A tryptophan lies on the face of a β-sheet in the small ribosomal subunit protein bS6 from Eubacteriaceae, our target. It shares that face with isoleucines, leucines and a tyrosine, bordered by charged side chains. Every structure and binding outcome we discuss comes from a predictive model, and none has been measured.

The target sequence is: MNSYETIIIFNPELTTEQVGESLEKIKTMISAKGELENVEEWGKRKLAYKIKNKFTEGYYVLVNYKGTNELLADLDHGFKISEDFVRHLTIKKEV

We start from this helical minibinder of 68 residues: MSEEAKEIFETLFRIKVAVMRGKNTRSKREIYALLSRGREIVEKLRAGGEYEAAEQLLEAVELLDDAL

The predicted pose of the binder on its target:
Amino acid sequence: MNSYETIIIFNPELTTEQVGESLEKIKTMISAKGELENVEEWGKRKLAYKIKNKFTEGYYVLVNYKGTNELLADLDHGFKISEDFVRHLTIKKEV
Amino acid sequence: MSEEAKEIFETLFRIKVAVMRGKNTRSKREIYALLSRGREIVEKLRAGGEYEAAEQLLEAVELLDDAL
């Protein structure tokens, strides 16, 4: 398994409870096929550019985890099918 | 993605993480230069037909730009 960092930007219209529910789903996906290492909630931030011509803010979360290419594909799919997630960006950590 | 594009992508990402953690040591001038270089590479990728790589790099540029 490789180490990854993903920055997730949540829809700013979500309540705290809704963010928590969506984040918990992501954490569960990671734990099922990989290893969750760290979750850092950075909070609500202004965006430099509107996303989807609508959002000027987002709720930022950083997750550190180990996973396989299969997990990365599952996460990418999960991010794309839900309107809870406005943007995500993943980096592979080199050894 | 070209080696240069990958390197700048990772650099922008790591700077964003450092900024959010209060551990960034780069000046605003250095960050703006890296953002400018990233935008140049995005345009080169687009001109070369590498649209997915261009969009990925652009997302990293915008991610760091949000922090400024």

From the binder's first helix, Phe9 and Phe13 reach the target patch formed by Ile7, Leu89 and Ile91, while Met20 meets that tryptophan, Trp42. From its third helix, Leu63 rests on the sheet and Asp66 meets the target loop at Leu47 and Ala48. Each new design is made from, and compared with, the best one so far, which we call the baseline.

What happens with Glu10Arg + Val17Thr in the first helix? The design is predicted to bind worse, so the baseline stays. Arg10 keeps the contact with target Ile91 and removes a negative charge near target Glu94, while Thr17 settles against target Trp42, which valine only grazed. Both changes look helpful, so the contacts do not explain the result.

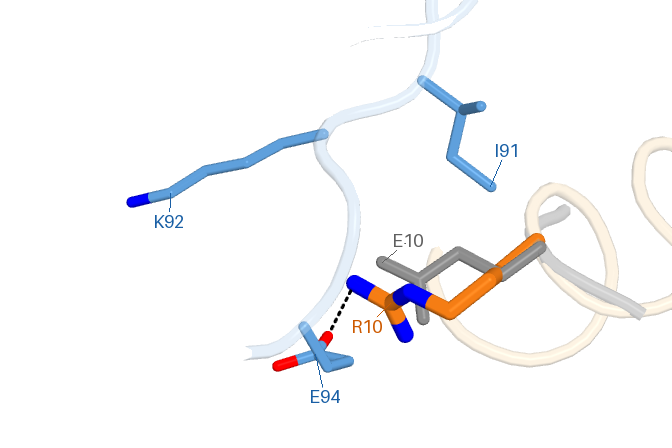
Glu10Arg is shown with the old side chain in gray, the new one in orange, and target Ile91, Lys92 and Glu94 in blue. The close-ups each come from a single predicted structure, whose polar contacts are dashed; the description keeps to bonds found in a majority of the models.

How does Phe9Met + Leu63Asn fare? We expect a far weaker binder, and the model cannot place it reliably. In the baseline, Phe9 touches target Leu89, and Leu63 lies against target Ile7, Tyr60 and Leu89. Asparagine's polar amide is plausibly costly to bury there, although the loss of the ring may also contribute.

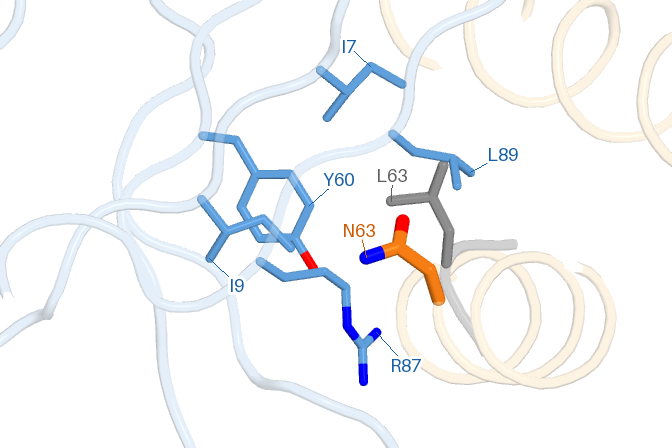
Leu63Asn is laid onto the earlier design's pose, beside target Ile7, Ile9, Tyr60, Arg87 and Leu89.

What about reversing a charge on the binder's second helix with Glu40Arg? Predicted binding is about the same, and the substitution is not kept. Neither side chain has a lasting contact with the target, which probably explains the indifference.

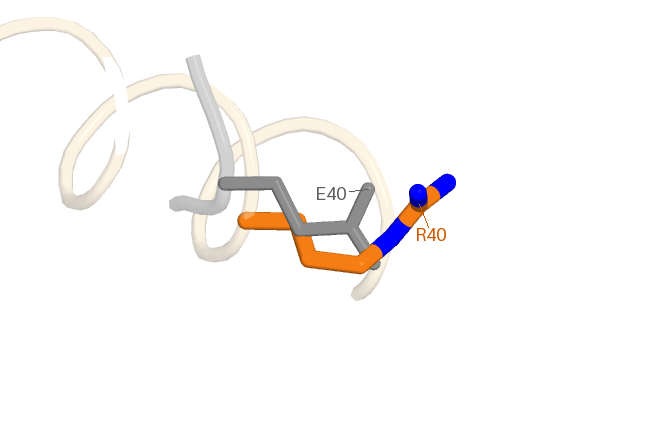
The binder's Glu40Arg is shown, with no target residue near enough to draw.

Where does Phe13Met + Asp66Asn take us? This design is predicted to bind far more weakly. Methionine still reaches target Ile7, Leu89 and Ile91, but misses Glu5 and Thr90, which the ring also covered. Asn66 only brushes the loop, giving up aspartate's hydrogen bonds to target Tyr60 and the Ala48 backbone. Binder Glu62 also loses its salt bridge to target Arg87. New contacts elsewhere apparently fail to compensate, and we cannot divide the blame between the substitutions.

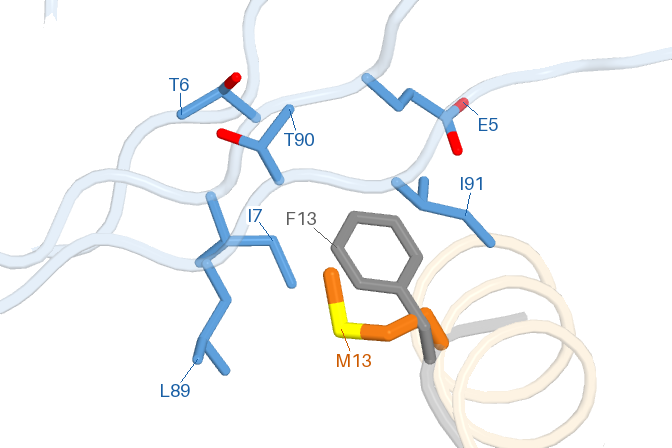
Phe13Met is shown against target Glu5, Ile7, Leu89, Thr90 and Ile91.

And if the pair is Phe13Met + Glu62Asp? It is predicted to bind worse than the baseline. Met13 again covers less of the sheet. Asp62, one carbon shorter than glutamate, stays against target Tyr49 but lacks the salt bridge to target Arg87. Since this drop is smaller than the previous one, the substitution accompanying Met13 seems to matter.

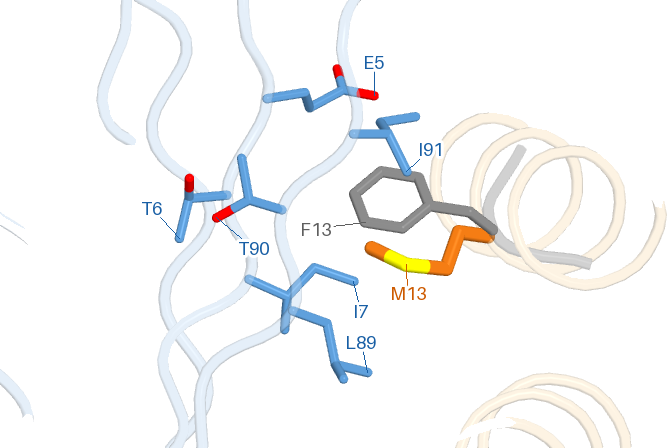
Phe13Met appears with target Glu5 to Ile7 and Leu89 to Ile91.

What should we expect from Phe13Ser + Leu63Met? Binding is predicted to be far worse, with no dependable arrangement of the two proteins. Both original side chains lean on target Ile7 and Leu89. Small, polar serine probably leaves much of that surface uncovered, but its effect cannot be separated from that of the flexible methionine.

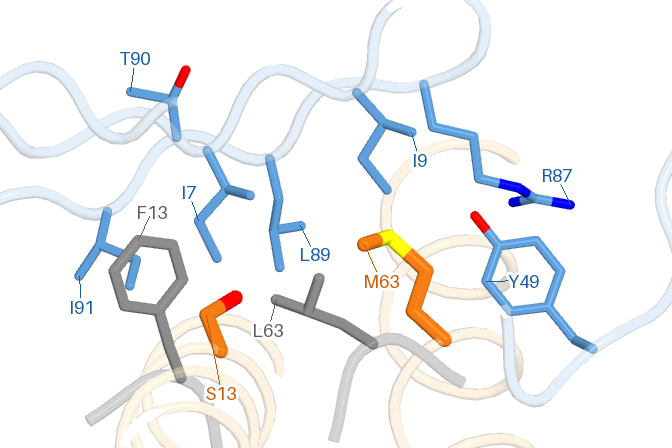
Phe13Ser and Leu63Met are shown near target Ile7, Tyr49, Arg87, Leu89 and Ile91.

What does removing a methyl group with Ala60Gly do? The design is predicted to bind more tightly, and it becomes the baseline. Alanine and glycine alike only skim target Leu89 from the third helix. The gains appear elsewhere: binder Phe9 now reaches target Ile91, and binder Glu59 lies against target Arg87 in a salt bridge. Glycine usually destabilizes a helix, but here the extra room may let its neighbors settle better.

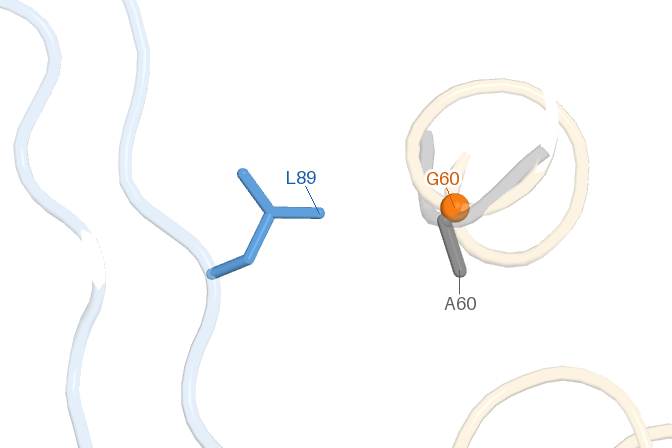
Ala60Gly is shown beside target Leu89.

How does this baseline respond to Phe13Trp? The result is expected to be a weaker binder. Tryptophan retains most of phenylalanine's contacts and adds a hydrogen bond to target Glu5. However, binder Phe9 parts from target Leu89, binder Arg14 from target Ile91, and binder Glu59 fits less closely against target Arg87. The larger ring may cost its neighbors more than its hydrogen bond repays.

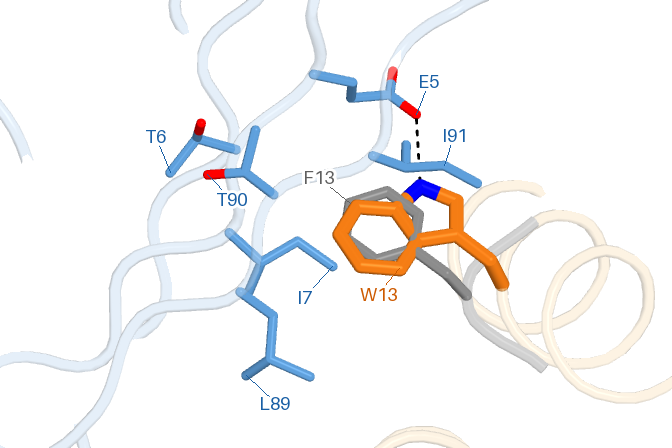
Phe13Trp is shown among target Glu5, Ile7, Leu89, Thr90 and Ile91.

What does the binder's Glu40Arg do now that Gly60 is present? Predicted binding is again essentially unchanged, and the baseline stands. With either charge, this position still finds no steady partner on the target.

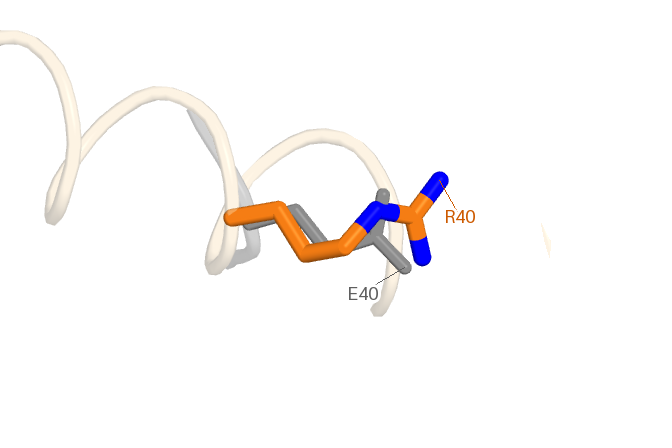
Glu40Arg appears on the binder, with no target residue within drawing range.

How about Phe9Leu + Glu62Met? The pair is predicted to bind more weakly. Leu9 touches target Ile91 alone, where phenylalanine spanned Leu89 as well. Met62 remains against target Tyr49 but has no charge to pair with target Arg87. Either loss could account for the decline.

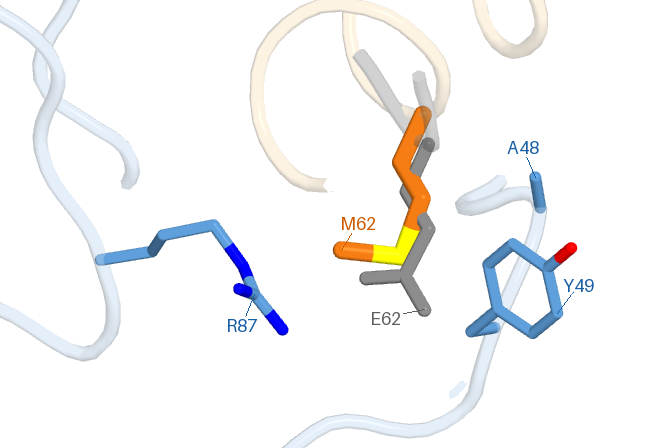
Glu62Met is shown with target Ala48, Tyr49 and Arg87.

What follows from Phe9Arg on its own? This design is predicted to bind worse. Arginine makes a hydrogen bond to the backbone of target Thr90, but abandons the ring's contacts with Leu89 and Ile91. The salt bridge from binder Glu59 to target Arg87 also disappears. A polar contact seems a poor exchange for covering these nonpolar side chains.

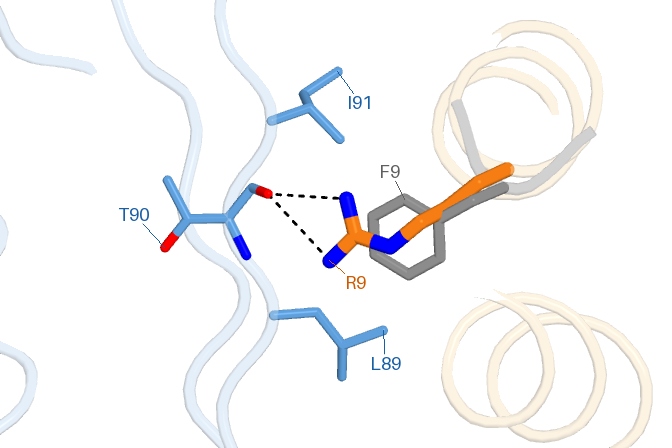
Phe9Arg is shown next to target Leu89, Thr90 and Ile91.

What difference does a hydroxyl make, in Phe13Tyr? Binding is predicted to be far weaker, and the model settles on no trustworthy complex. Phe13 sits between the target strands bearing Ile7 and Leu89. A hydroxyl there might lack room or a hydrogen-bond partner, though we have no new contacts to test that inference.

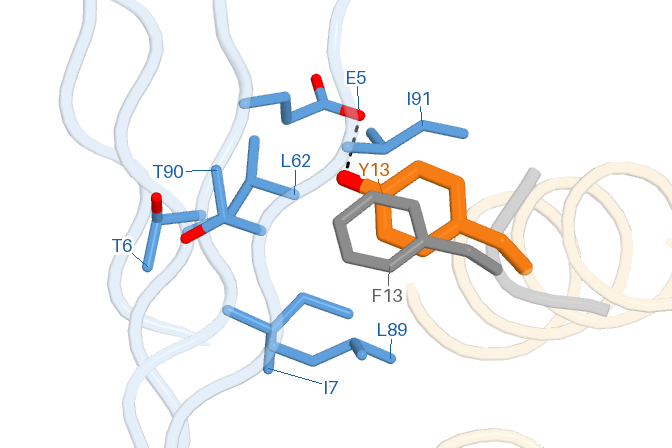
Phe13Tyr is shown amid target Glu5, Ile7, Leu62, Leu89 and Ile91.

What comes of Ala5Gly + Lys16Phe? We expect a stronger binder, and both substitutions join Gly60 in the baseline. Lys16 touched target Trp42 while holding its positive charge near target Arg45. Phe16 removes that repulsion and nestles against target Ile7, Trp42 and Tyr60. Binder Met20 gains contact with that tyrosine and a backbone hydrogen bond to target Arg45, and binder Arg14 forms a salt bridge with target Glu5. Binder position 5 has no lasting contact before or after, so the ring offers the more visible explanation, but neither substitution is tested alone.

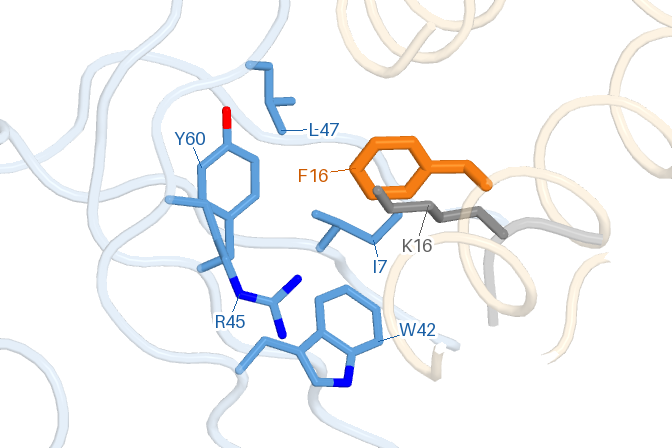
Lys16Phe is shown with target Ile7, Trp42, Arg45, Leu47 and Tyr60.

How do two tyrosines, Glu10Tyr + Phe16Tyr, compare with that? They are predicted to make binding far worse. Tyr10 still touches target Ile91, and Tyr16 keeps phenylalanine's partners, so the direct contacts explain little. Amid other shifts, binder Met20 loses its hydrogen bond with target Arg45, as does binder Gln56 with the backbone of target Thr90. Perhaps the helices sit differently, but we cannot say which tyrosine is responsible.

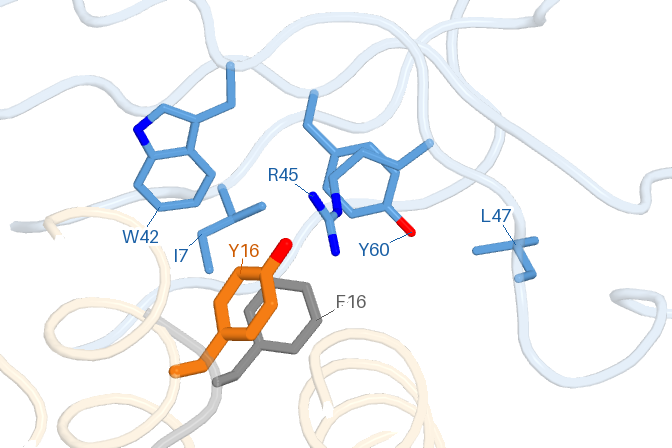
Phe16Tyr appears beside target Ile7, Trp42, Arg45, Leu47 and Tyr60.

What is the effect of Glu10Leu + Phe13Met? This is expected to be a much weaker binder. Leu10 hardly reaches target Ile91, and Met13 loses the ring's contact with target Glu5. The salt bridge from binder Arg14 goes too, along with the hydrogen bonds from binder Met20 and Gln56. Met13 has now accompanied a decline with three different partners, which casts suspicion on it without isolating it.

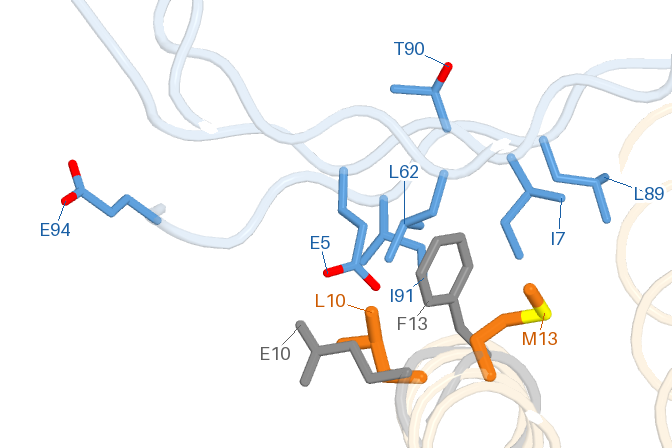
Glu10Leu and Phe13Met are shown with target Glu5, Ile7, Leu89, Ile91 and Glu94.

What if the third helix carries Glu59Met? The design is predicted to bind more weakly. Methionine lies against target Arg87 and Leu89, but cannot reproduce glutamate's salt bridge to the arginine. Binder Glu62 takes up that pairing, yet binder Arg14 and Met20 lose their polar links to the target. An acid at position 59 may therefore help seat the whole binder.

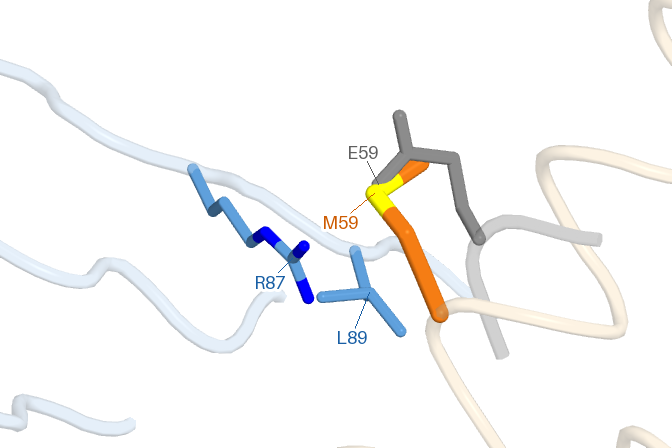
Glu59Met is shown alongside target Arg87 and Leu89.

How does Phe16Trp turn out? It is predicted to bind far worse, and its placement on the target becomes uncertain. Phenylalanine fits among target Ile7, Trp42 and Tyr60, where the double ring may be too bulky. Limited room would also agree with the design containing Tyr16.

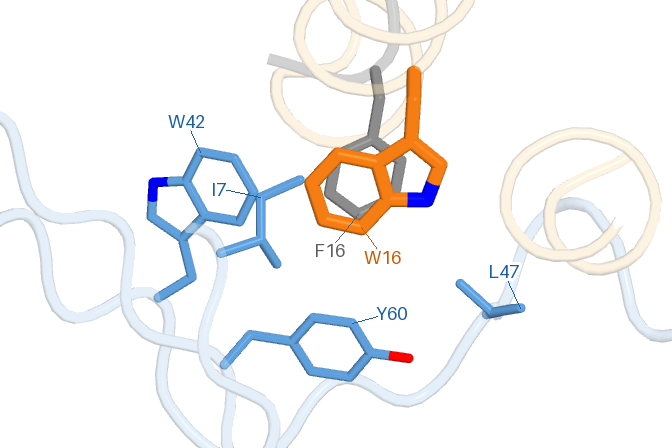
Phe16Trp is shown near target Ile7, Trp42, Leu47 and Tyr60.

What happens beside the target's loop with Asp65Ile + Asp66Gln? The design is expected to bind about as well as the baseline, and is not carried forward. Ile65 trades a salt bridge with target Lys50 for contact with target Tyr49. Gln66 preserves the backbone-to-backbone hydrogen bond with target Ala48, touches target Leu47, and replaces a salt bridge to target Arg87 with a hydrogen bond. These exchanges appear to balance, so the two negative charges seem replaceable, at least together.

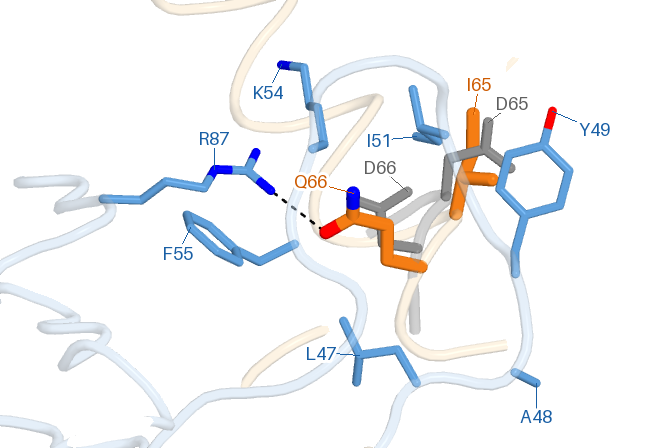
Asp65Ile and Asp66Gln are shown with target Leu47, Ala48, Tyr49 and Arg87.

And what does Phe9Trp do? We expect a far weaker binder, so the baseline holds. Tryptophan keeps the contact with target Leu89 but loses Ile91. Binder Gln56 also loses its hydrogen bond to target Thr90, and binder Asp66 its salt bridge to target Arg87, suggesting that the larger ring disturbs the seating of the third helix.

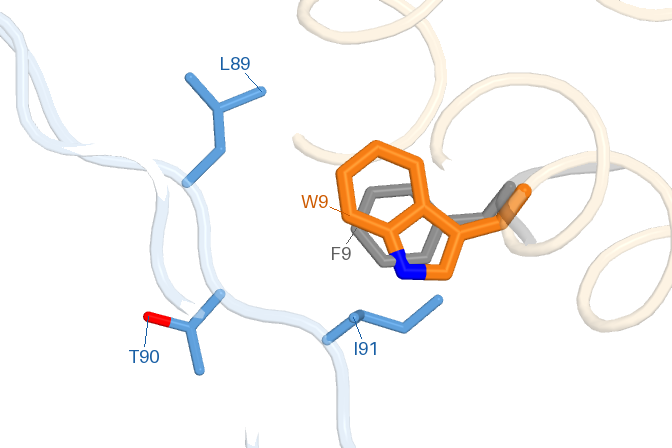
Phe9Trp is shown against target Leu89, Thr90 and Ile91.

The best design overall is thus Ala5Gly + Lys16Phe + Ala60Gly, which is predicted to bind far more tightly than the starting design, through a confidently modelled interface.

Its sequence is: MSEEGKEIFETLFRIFVAVMRGKNTRSKREIYALLSRGREIVEKLRAGGEYEAAEQLLEGVELLDDAL

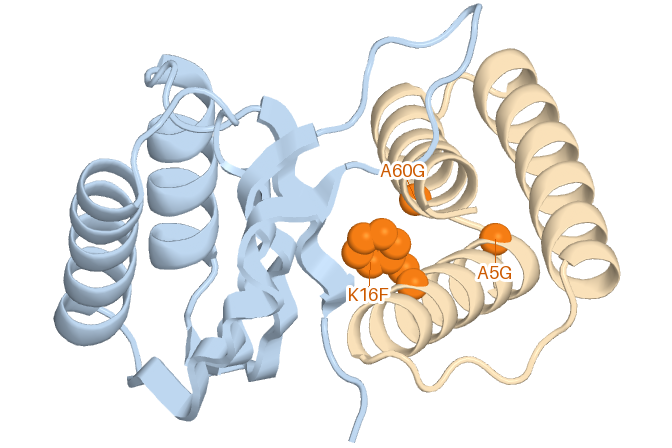
The whole final complex is shown with the target in pale blue, the binder in pale orange, and the side chains that differ from the start as orange spheres.

So what does this target want from a binder? The predictions favor a closely fitted nonpolar core. Binder Phe9 spans target Leu89 and Ile91, binder Phe13 covers those residues and target Ile7, and binder Phe16 meets target Ile7, Trp42 and Tyr60. Binder Val17 and Met20 add cover for the tryptophan, while binder Leu63 joins from the third helix, where glycine is preferred to alanine at position 60.

Around that core, the predictions favor complementary charges, with the clearest case being binder Glu59 opposite target Arg87. Binder Arg14 and Arg21 pair with target Glu5 and Glu40, respectively, although neither arginine is tested by substitution. Binder positions 65 and 66 can accept other side chains in a design that keeps contact with the loop, and binder position 40 tolerates either charge.

The predictions discourage tryptophan at any of the three phenylalanines, tyrosine at position 13 and arginine at position 9. On the less direct evidence of paired substitutions, they also discourage smaller side chains at 9 and 13, tyrosine at 16 and asparagine at 63. On this sheet, an added hydrogen bond is not predicted to make up for a disturbed nonpolar fit.